Design review of an antibody Fv against a Chitinophaga DUF4280 domain-containing protein

The target sequence: MLTIITDTARMKCDKGAAPAVLKVTSQSYVYIEDKLVATEKDKGANTNIPPFGVCSVTQKPCMPKPTAWMDTTVLDVIGSDKELTDKSYCMCGLGGKISFASTGQNGFAATEE

The starting Fv, numbered sequentially along each chain: VH: EVQLQESGPSLVKPSQTLSLTCSVTGDSITRRLWSWIRKFPGNKLEYMGYIRYQGYTNYHPSLKSRISITRDTSKNQYYLQLNSVTTEDTATYYCARFDFDYWGQGTSVTVSS VL: DIVLTQSPATLSVTPGDSVSLSCRASQSVKNWLHWYQQKSHESPRLLIKYATTLESGIPSRFSGSGSGTDFTLSINSVETEDFGMYFCQQLGGSPPTFGGGTKLEIK

The predicted pose of the binder on its target:
């Protein structure tokens, strides 16, 4: 079971000193209990993925450079965009791995793949 | 190929409950989102709500107090219930996959004494 | 609710004419705007998604343009099969809403 990611999910970067909160902007009509569902398009630096505190690679405040989200849903889409799960991750261009510490949901909506 | 088909009564009396069935072939209602839309006389289309593949629903705010969308995954069907109907609920009712790429043929419902 | 205003309400043309149909949103919907065709006694048919992307199987004489609040559906050289109703739909705000439609009819 893969838990679906929504707006307000907490992310972590393995090179960052602090978590960051996901902001969903890729769509504005699909919700799980009042929280917008995240898609693979929610990958914009600062727009969707804010800084992770101090970056251990640069030893300066994080300037996130997220790449594509990986391990997105197999069949579940909103429009043409795949959804994100608690197993989804993306790499920062500076070498950090961005992943989820919490899903953002108030519930437990999940998919099998 | 994905196909949706509405079924149910064509005449409902005021104050009663309108109940419709959408039968889906070519896709599973345990994935994606599945919606109901209606078209009033005069060609006005109104989104009513959807059921998400985990069973979560979202409804148009003006209908929230009297609408229910449910499903039976073993029959690959989802359902509309609209309580306390009035003549203003007379419309052609469509089921559609939420991408709005596949629609049923529509079923005409008249609310009349 | 985001109101979509379609104009003109009716457009009478001869086959071969090129036409443009307007959809105006009461607030920005970015590019989250779809166009549908509906002929008599048929269900709506998706033509254009996300303002500009032609749906698979739709003839290339159809095209969409615009963003934000002002959107246009264009039909280059109208064919007899194109007569019917045209609706826009926004998915940029909740709830999703539809325009009032434009009827394309033979002159």
């Amino acid at each position: 079971m893969l838990t679906i990611i929504t707006d307000t999910a907490r992310m972590k970067c393995d090179k960052g000193a602090a978590p960051a909160v996901l902001k969903v902007t890729s769509q504005s009509y699909v919700y799980i209990e009042d929280k917008l569902v995240a898609t693979e398009k929610d990958k914009g630096a600062n727009t969707n993925i804010p800084p992770f505190g101090v970056c251990s690679v640069t030893q300066k405040p994080c300037m996130p450079k997220p790449t594509a989200w990986m391990d997105t849903t197999v069949l579940d889409v909103i429009g043409s965009d795949k959804e994100l799960t608690d197993k989804s991750y993306c790499m920062c261009g500076l070498g950090g791995k961005i992943s989820f510490a919490s899903t953002g949901q108030n519930g437990f909506a999940a998919t099998e793949e | 190929e994905v196909q949706l088909q509405e079924s149910g009564p064509s005449l409902v009396k005021p104050s009663q409950t309108l109940s419709l069935t959408c039968s889906v072939t070519g896709d599973s209602i345990t994935r994606r989102l599945w919606s109901w839309i209606r078209k009033f006389p005069g060609n006005k289309l109104e989104y009513m709500g959807y059921i998400r593949y985990q069973g979560y629903t979202n409804y148009h705010p003006s209908l929230k107090s009297r609408i229910s969308i449910t499903r039976d995954t073993s029959k690959n069907q989802y359902y509309l219930q609209l309580n306390s109907v009035t003549t203003e609920d007379t419309a052609t009712y469509y089921c559609a996959r939420f991408d709005f790429d596949y629609w049923g043929q529509g079923t005409s419902v008249t609310v009349s004494s | 609710d985001i109101v979509l205003t379609q104009s003109p309400a009716t457009l009478s043309v001869t086959p071969g004419d090129s036409v443009s149909l307007s959809c105006r949103a009461s607030q920005s919907v970015k590019n989250w705007l779809h166009w549908y065709q509906q002929k008599s006694h048929e269900s709506p048919r998706l033509l254009i998604k996300y303002a500009t992307t032609l749906e698979s199987g739709i003839p290339s004489r159809f095209s969409g343009s615009g963003s934000g609040t002002d959107f246009t559906l264009s039909i280059n050289s109208v064919e007899t099969e194109d007569f019917g109703m045209y609706f826009c739909q926004q998915l940029g705000g909740s709830p999703p809403t539809f325009g009032g439609g434009t009827k394309l009819e033979i002159k």

All structures and effects on binding described here were computed, not measured in experiments.

The first mutant combined heavy-chain Tyr53Gln, Gln54Asp and Thr57Ala in CDR-H2 and was predicted to boost binding greatly. The starting Fv had no reliable placement on the target. Now Gln53 lay against target Asp76 and hydrogen-bonded to the Val77 backbone, a role that suits a flexible amide. Asp54 also met Asp76, despite their like charges, while Ala57 made no lasting contact. The swaps shared the credit, and this became the working design.

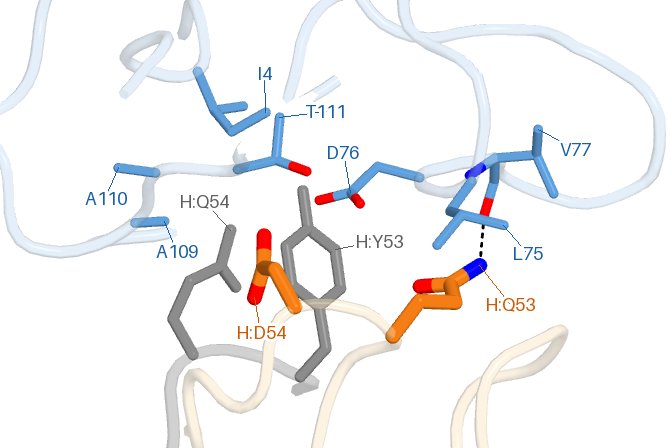
Heavy-chain Tyr53Gln and Gln54Asp near Leu75, Asp76 and Val77, with old side chains gray, new ones orange and target residues blue. Only one of the repeated predictions is pictured each time, with dashes for its possible hydrogen bonds; the text follows the consensus of the predictions, so the two can differ.

Light-chain Trp32His, Leu91Ile and Gly93Arg together scored far below the working design. Trp32 in CDR-L1 had covered target Gln27, Ser28 and Tyr29. In CDR-L3, Leu91 had contacted Ser28 and Tyr29, and Gly93 had grazed Tyr31. Histidine offers less surface than tryptophan, but the mutant could not be placed reliably and the cause remained open.

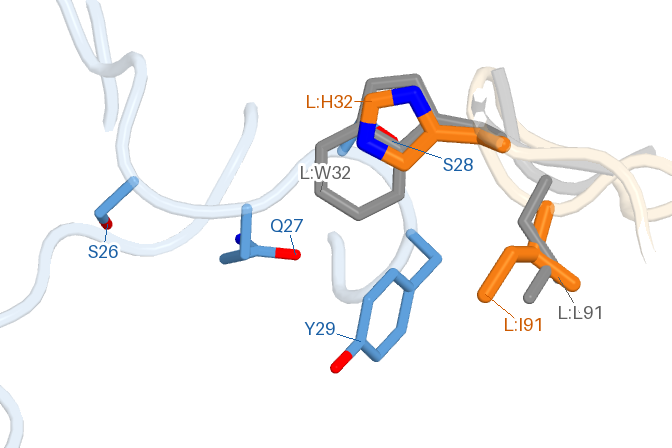
Light-chain Trp32His and Leu91Ile overlaid on the earlier pose, beside target Gln27, Ser28 and Tyr29.

Pairing heavy-chain Asn58His with light-chain Leu91Ile was predicted to boost binding. Asn58 in CDR-H2 had only brushed target Tyr31, whereas histidine rested against it and hydrogen-bonded to the Glu33 backbone. Ile91 stayed on Tyr29, though its backbone hydrogen bond to Ser28 was absent in this model. The added ring plausibly helped, but neither swap was tested alone. Both were carried forward.

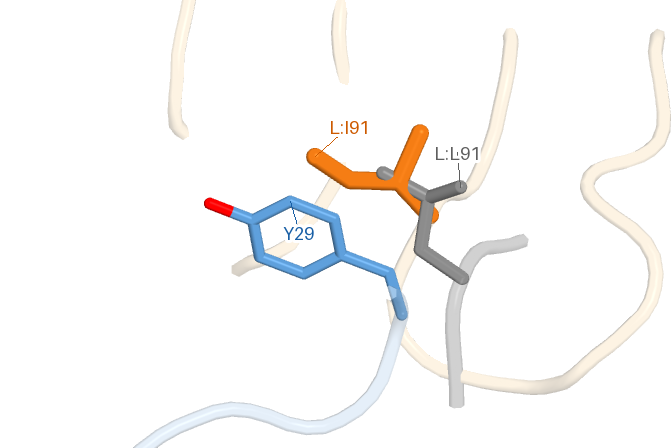
Light-chain Leu91Ile beside target Tyr29.

With heavy-chain Arg52Ser and Tyr56Gln, predicted binding diminished sharply. These CDR-H2 residues had been extensively engaged: Arg52 formed salt bridges with target Asp76 and Glu83, while Tyr56 lay against Ile32, Phe108 and Ala109 and hydrogen-bonded to Glu33. Removing both the charge and the ring probably explained why no dependable pose remained.

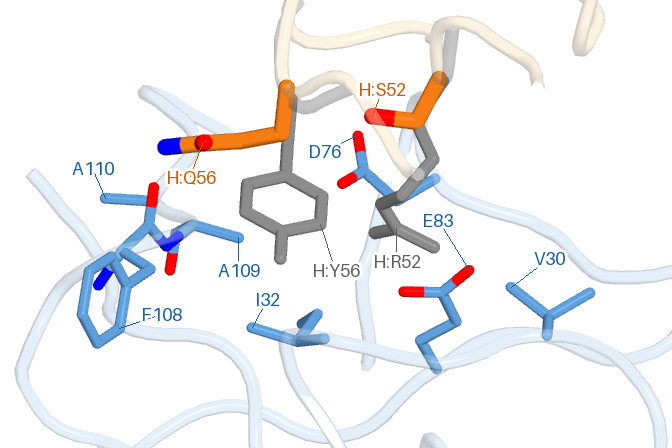
Heavy-chain Arg52Ser and Tyr56Gln overlaid on the earlier pose, near target Ile32, Asp76, Glu83 and Phe108.

Heavy-chain Phe98Arg, in CDR-H3, scored far below the working design on its own. Arginine still met target Tyr29, as phenylalanine had, and also reached Ile78, but light-chain Trp32 lost its contact with Tyr29. A charged side chain appeared to suit this largely nonpolar cluster poorly.

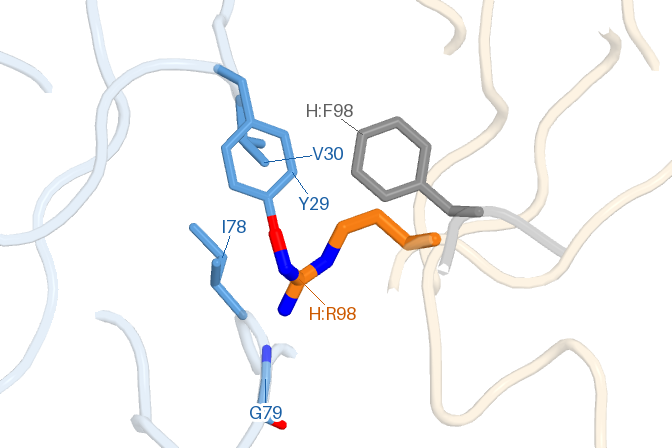
Heavy-chain Phe98Arg near target Tyr29 and Ile78.

The single swap light-chain Gly93Arg was predicted to diminish binding severely. Glycine had only skimmed target Ser28, yet with arginine the model found no convincing pose. So little contact could not explain the loss. The loop may have needed glycine's small size or backbone freedom.

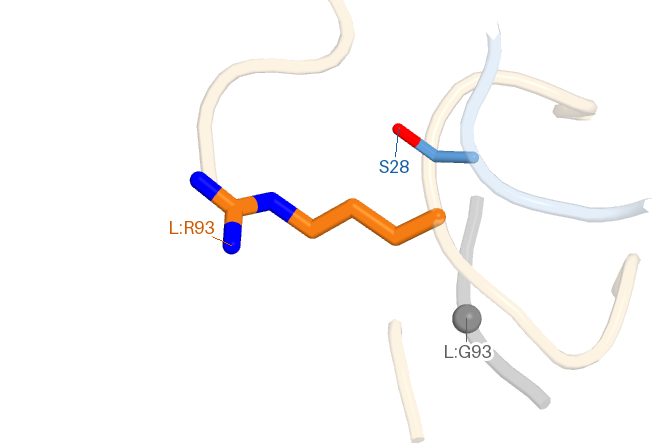
Light-chain Gly93Arg beside target Ser28.

A mutant carrying heavy-chain Phe98Leu with light-chain Ile91Thr and Gly92Tyr scored far lower than the working design. Phe98 and Ile91 had both leaned on target Tyr29, and Gly92 had lightly touched Ser28. The complex became uncertain, perhaps because the swaps thinned the nonpolar cover of Tyr29 while crowding CDR-L3.

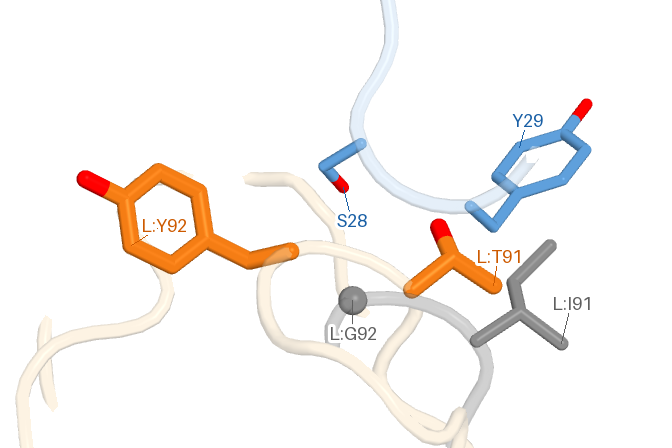
Light-chain Ile91Thr and Gly92Tyr near target Ser28 and Tyr29.

Heavy-chain Tyr50Asn and Arg52Lys brought a steep fall in predicted binding. Tyr50 in CDR-H2 had rested on target Val30 and hydrogen-bonded to the Tyr31 backbone, which the much shorter asparagine would struggle to do. Lysine kept the charge facing Asp76 and Glu83 but lacked arginine's broad hydrogen-bonding group. Either swap could have cost the mutant its reliable pose.

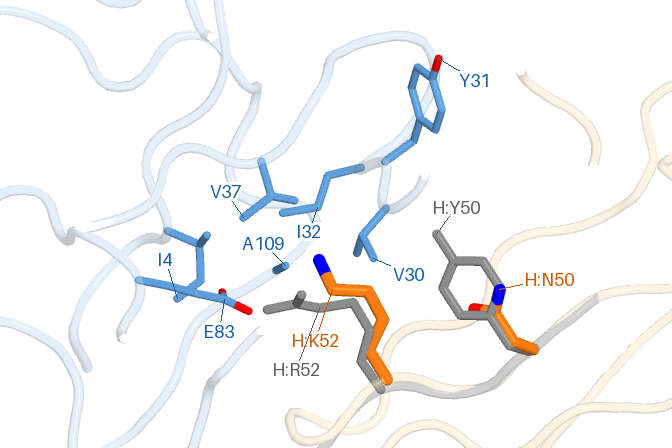
Heavy-chain Tyr50Asn and Arg52Lys overlaid on the earlier pose, near target Val30, Tyr31 and Glu83.

Heavy-chain Thr30Lys, in CDR-H1, scored above the working design. Threonine had made no consistent contact, and lysine just reached target Leu75. That light touch hardly explained the gain, though positive charge may have suited the acidic stretch around Asp76. Lys30 joined the working design.

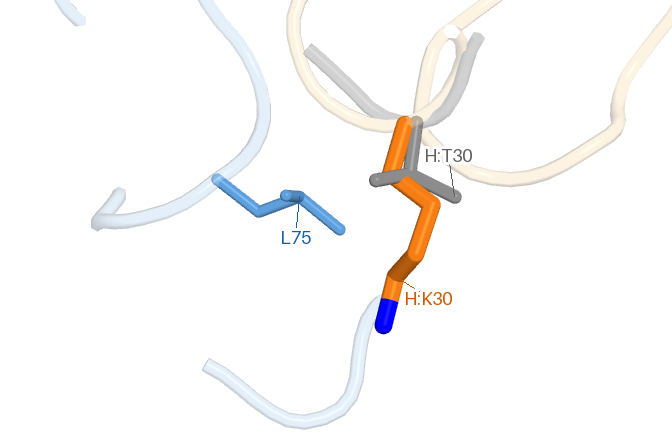
Heavy-chain Thr30Lys beside target Leu75.

Combining heavy-chain Asp99Phe with light-chain Trp32His and Gly93Arg was predicted to diminish binding greatly. Asp99 in CDR-H3 had no regular target partner, while Trp32 had spanned Gln27 to Tyr29 and Gly93 had grazed Ser28. No credible pose emerged. Since Gly93Arg alone had done the same, little could be inferred about the other swaps.

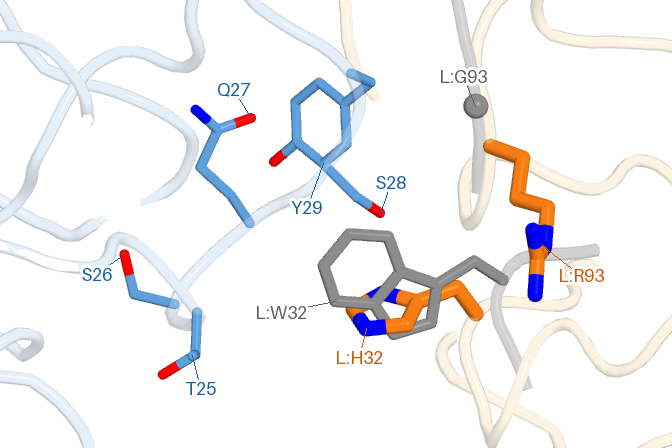
Light-chain Trp32His and Gly93Arg near target Gln27, Ser28 and Tyr29.

Heavy-chain His58Asn and Asp99Phe, together with light-chain Trp32His, scored far below the working design. This mutant removed the ring that met target Tyr31, shrank the one covering Gln27 to Tyr29 and replaced the noncontacting Asp99. It could not be placed reliably even with Gly93 intact, which was consistent with a need for those rings but did not isolate it.

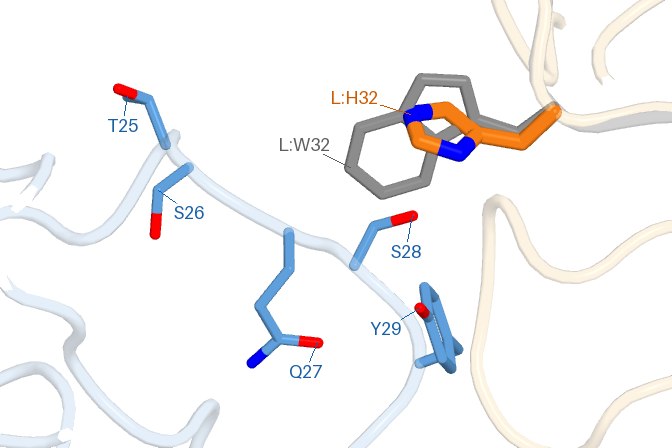
Light-chain Trp32His overlaid on the earlier pose, beside target Gln27, Ser28 and Tyr29.

Predicted binding dropped sharply with heavy-chain Leu33Arg alone. Leucine in CDR-H1 had made a hydrophobic contact with target Val30, and arginine left the complex without a settled arrangement. Although target Asp76 and Glu83 lay nearby, this spot apparently called for a compact nonpolar side chain.

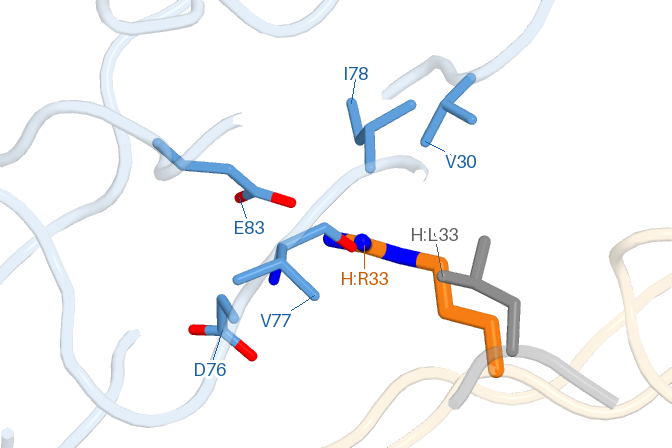
Heavy-chain Leu33Arg overlaid on the earlier pose, near target Val30, Asp76 and Glu83.

Light-chain Gly93Leu scored below the working design. Leucine kept glycine's faint contact with target Ser28 and added an equally faint one with Tyr31. The loss was milder than with arginine, but it suggested that even an uncharged side chain cost the loop more than it gained.

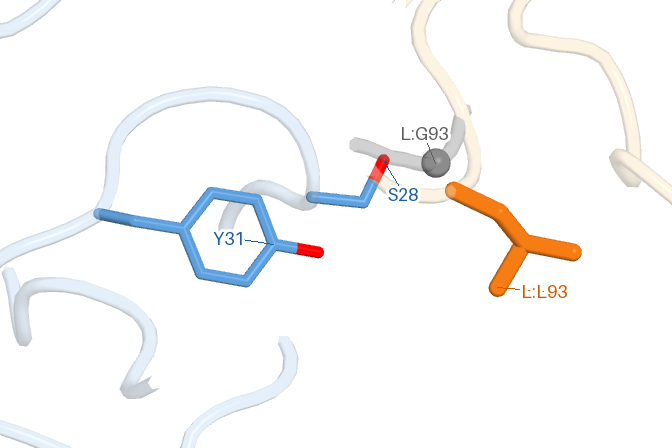
Light-chain Gly93Leu near target Ser28 and Tyr31.

Heavy-chain Arg31Trp with light-chain Gly93Ala was predicted to diminish binding heavily. Arg31 in CDR-H1 had only brushed target Val77, and Gly93 had skimmed Ser28, so lost contacts did not explain the lack of a reliable pose. Added bulk, lost positive charge or a stiffer CDR-L3 could each have contributed.

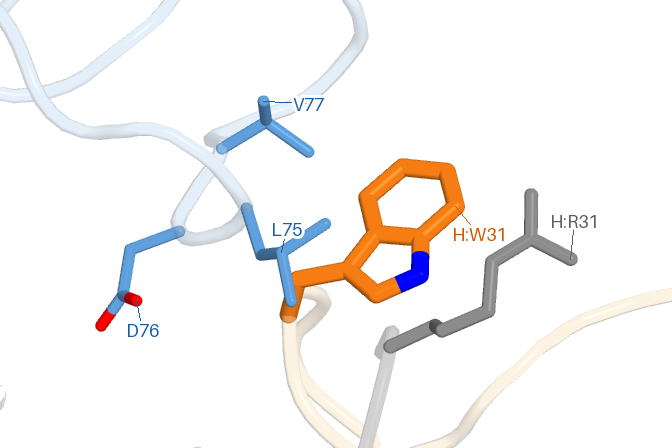
Heavy-chain Arg31Trp near target Leu75, Asp76 and Val77.

The heavy-chain swaps Tyr50Phe, Tyr56Asn and Phe98Tyr together scored far below the working design. Phe50 lacked the hydroxyl that had presumably bonded to the target Tyr31 backbone. Asn56 gave up the ring against Ile32, Phe108 and Ala109, and Tyr98 added a polar group beside Tyr29. With the pose now uncertain, their effects could not be separated.

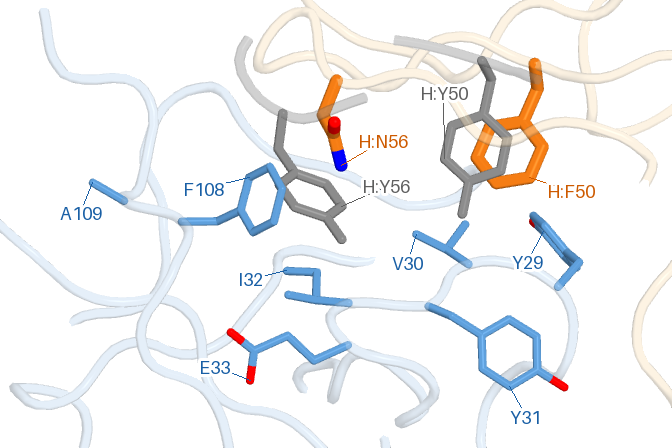
Heavy-chain Tyr50Phe and Tyr56Asn near target Val30, Tyr31, Ile32 and Phe108.

Heavy-chain Gln53Tyr and Phe98Leu with light-chain Trp32His were predicted to diminish binding greatly. Tyr53 kept contact with target Asp76 and hydrogen-bonded to Glu83, but gave up glutamine's contact with Leu75 and its bond to the Val77 backbone. Leu98 still met Tyr29, while His32 only grazed Ser26 instead of covering Gln27 to Tyr29. Heavy-chain Asp54 also parted from Asp76, and Tyr56 from Ala109. The new bond evidently could not offset these losses.

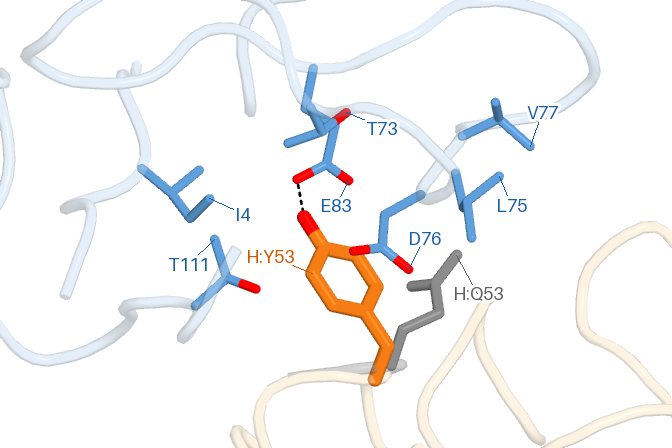
Heavy-chain Gln53Tyr near target Leu75, Asp76, Val77 and Glu83.

The best design overall carried heavy-chain Thr30Lys, Tyr53Gln, Gln54Asp, Thr57Ala and Asn58His with light-chain Leu91Ile. It scored far above the start, with a moderately confident predicted interface.

Its sequence: VH: EVQLQESGPSLVKPSQTLSLTCSVTGDSIKRRLWSWIRKFPGNKLEYMGYIRQDGYAHYHPSLKSRISITRDTSKNQYYLQLNSVTTEDTATYYCARFDFDYWGQGTSVTVSS VL: DIVLTQSPATLSVTPGDSVSLSCRASQSVKNWLHWYQQKSHESPRLLIKYATTLESGIPSRFSGSGSGTDFTLSINSVETEDFGMYFCQQIGGSPPTFGGGTKLEIK

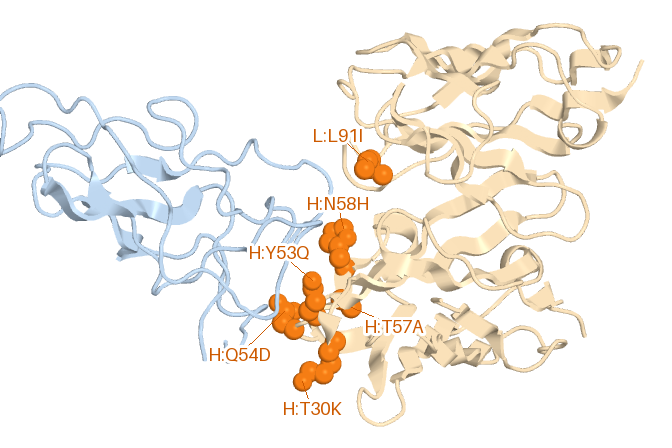
The final complex, with the target pale blue, the binder pale orange and side chains that differ from the start as orange spheres.

The predictions favored nonpolar and aromatic cover along the target loop from Gln27 to Glu33. Heavy-chain Phe98 and light-chain Trp32 and Ile91 surrounded Tyr29, with the backbone of light-chain Ile91 and Gly92 hydrogen-bonding to Ser28 in the final model. Heavy-chain Leu33 and Tyr50 covered Val30, His58 met Tyr31, and Tyr56 spanned Ile32, Phe108 and Ala109. Both tyrosines also hydrogen-bonded to the target backbone. From target Leu75 to Glu83, the preferred partners were polar: heavy-chain Arg52 for the salt bridge to Glu83, Gln53 for the Val77 backbone, and Lys30 at the edge. Heavy-chain Asp54 was retained beside Asp76, but that like-charge pairing was never shown to help.

The clearest predicted liabilities were arginine at heavy-chain 33 or 98 and replacement of light-chain Gly93. The models also favored keeping heavy-chain Tyr50, Arg52 and Tyr56 and light-chain Trp32, though that evidence came only from combined swaps.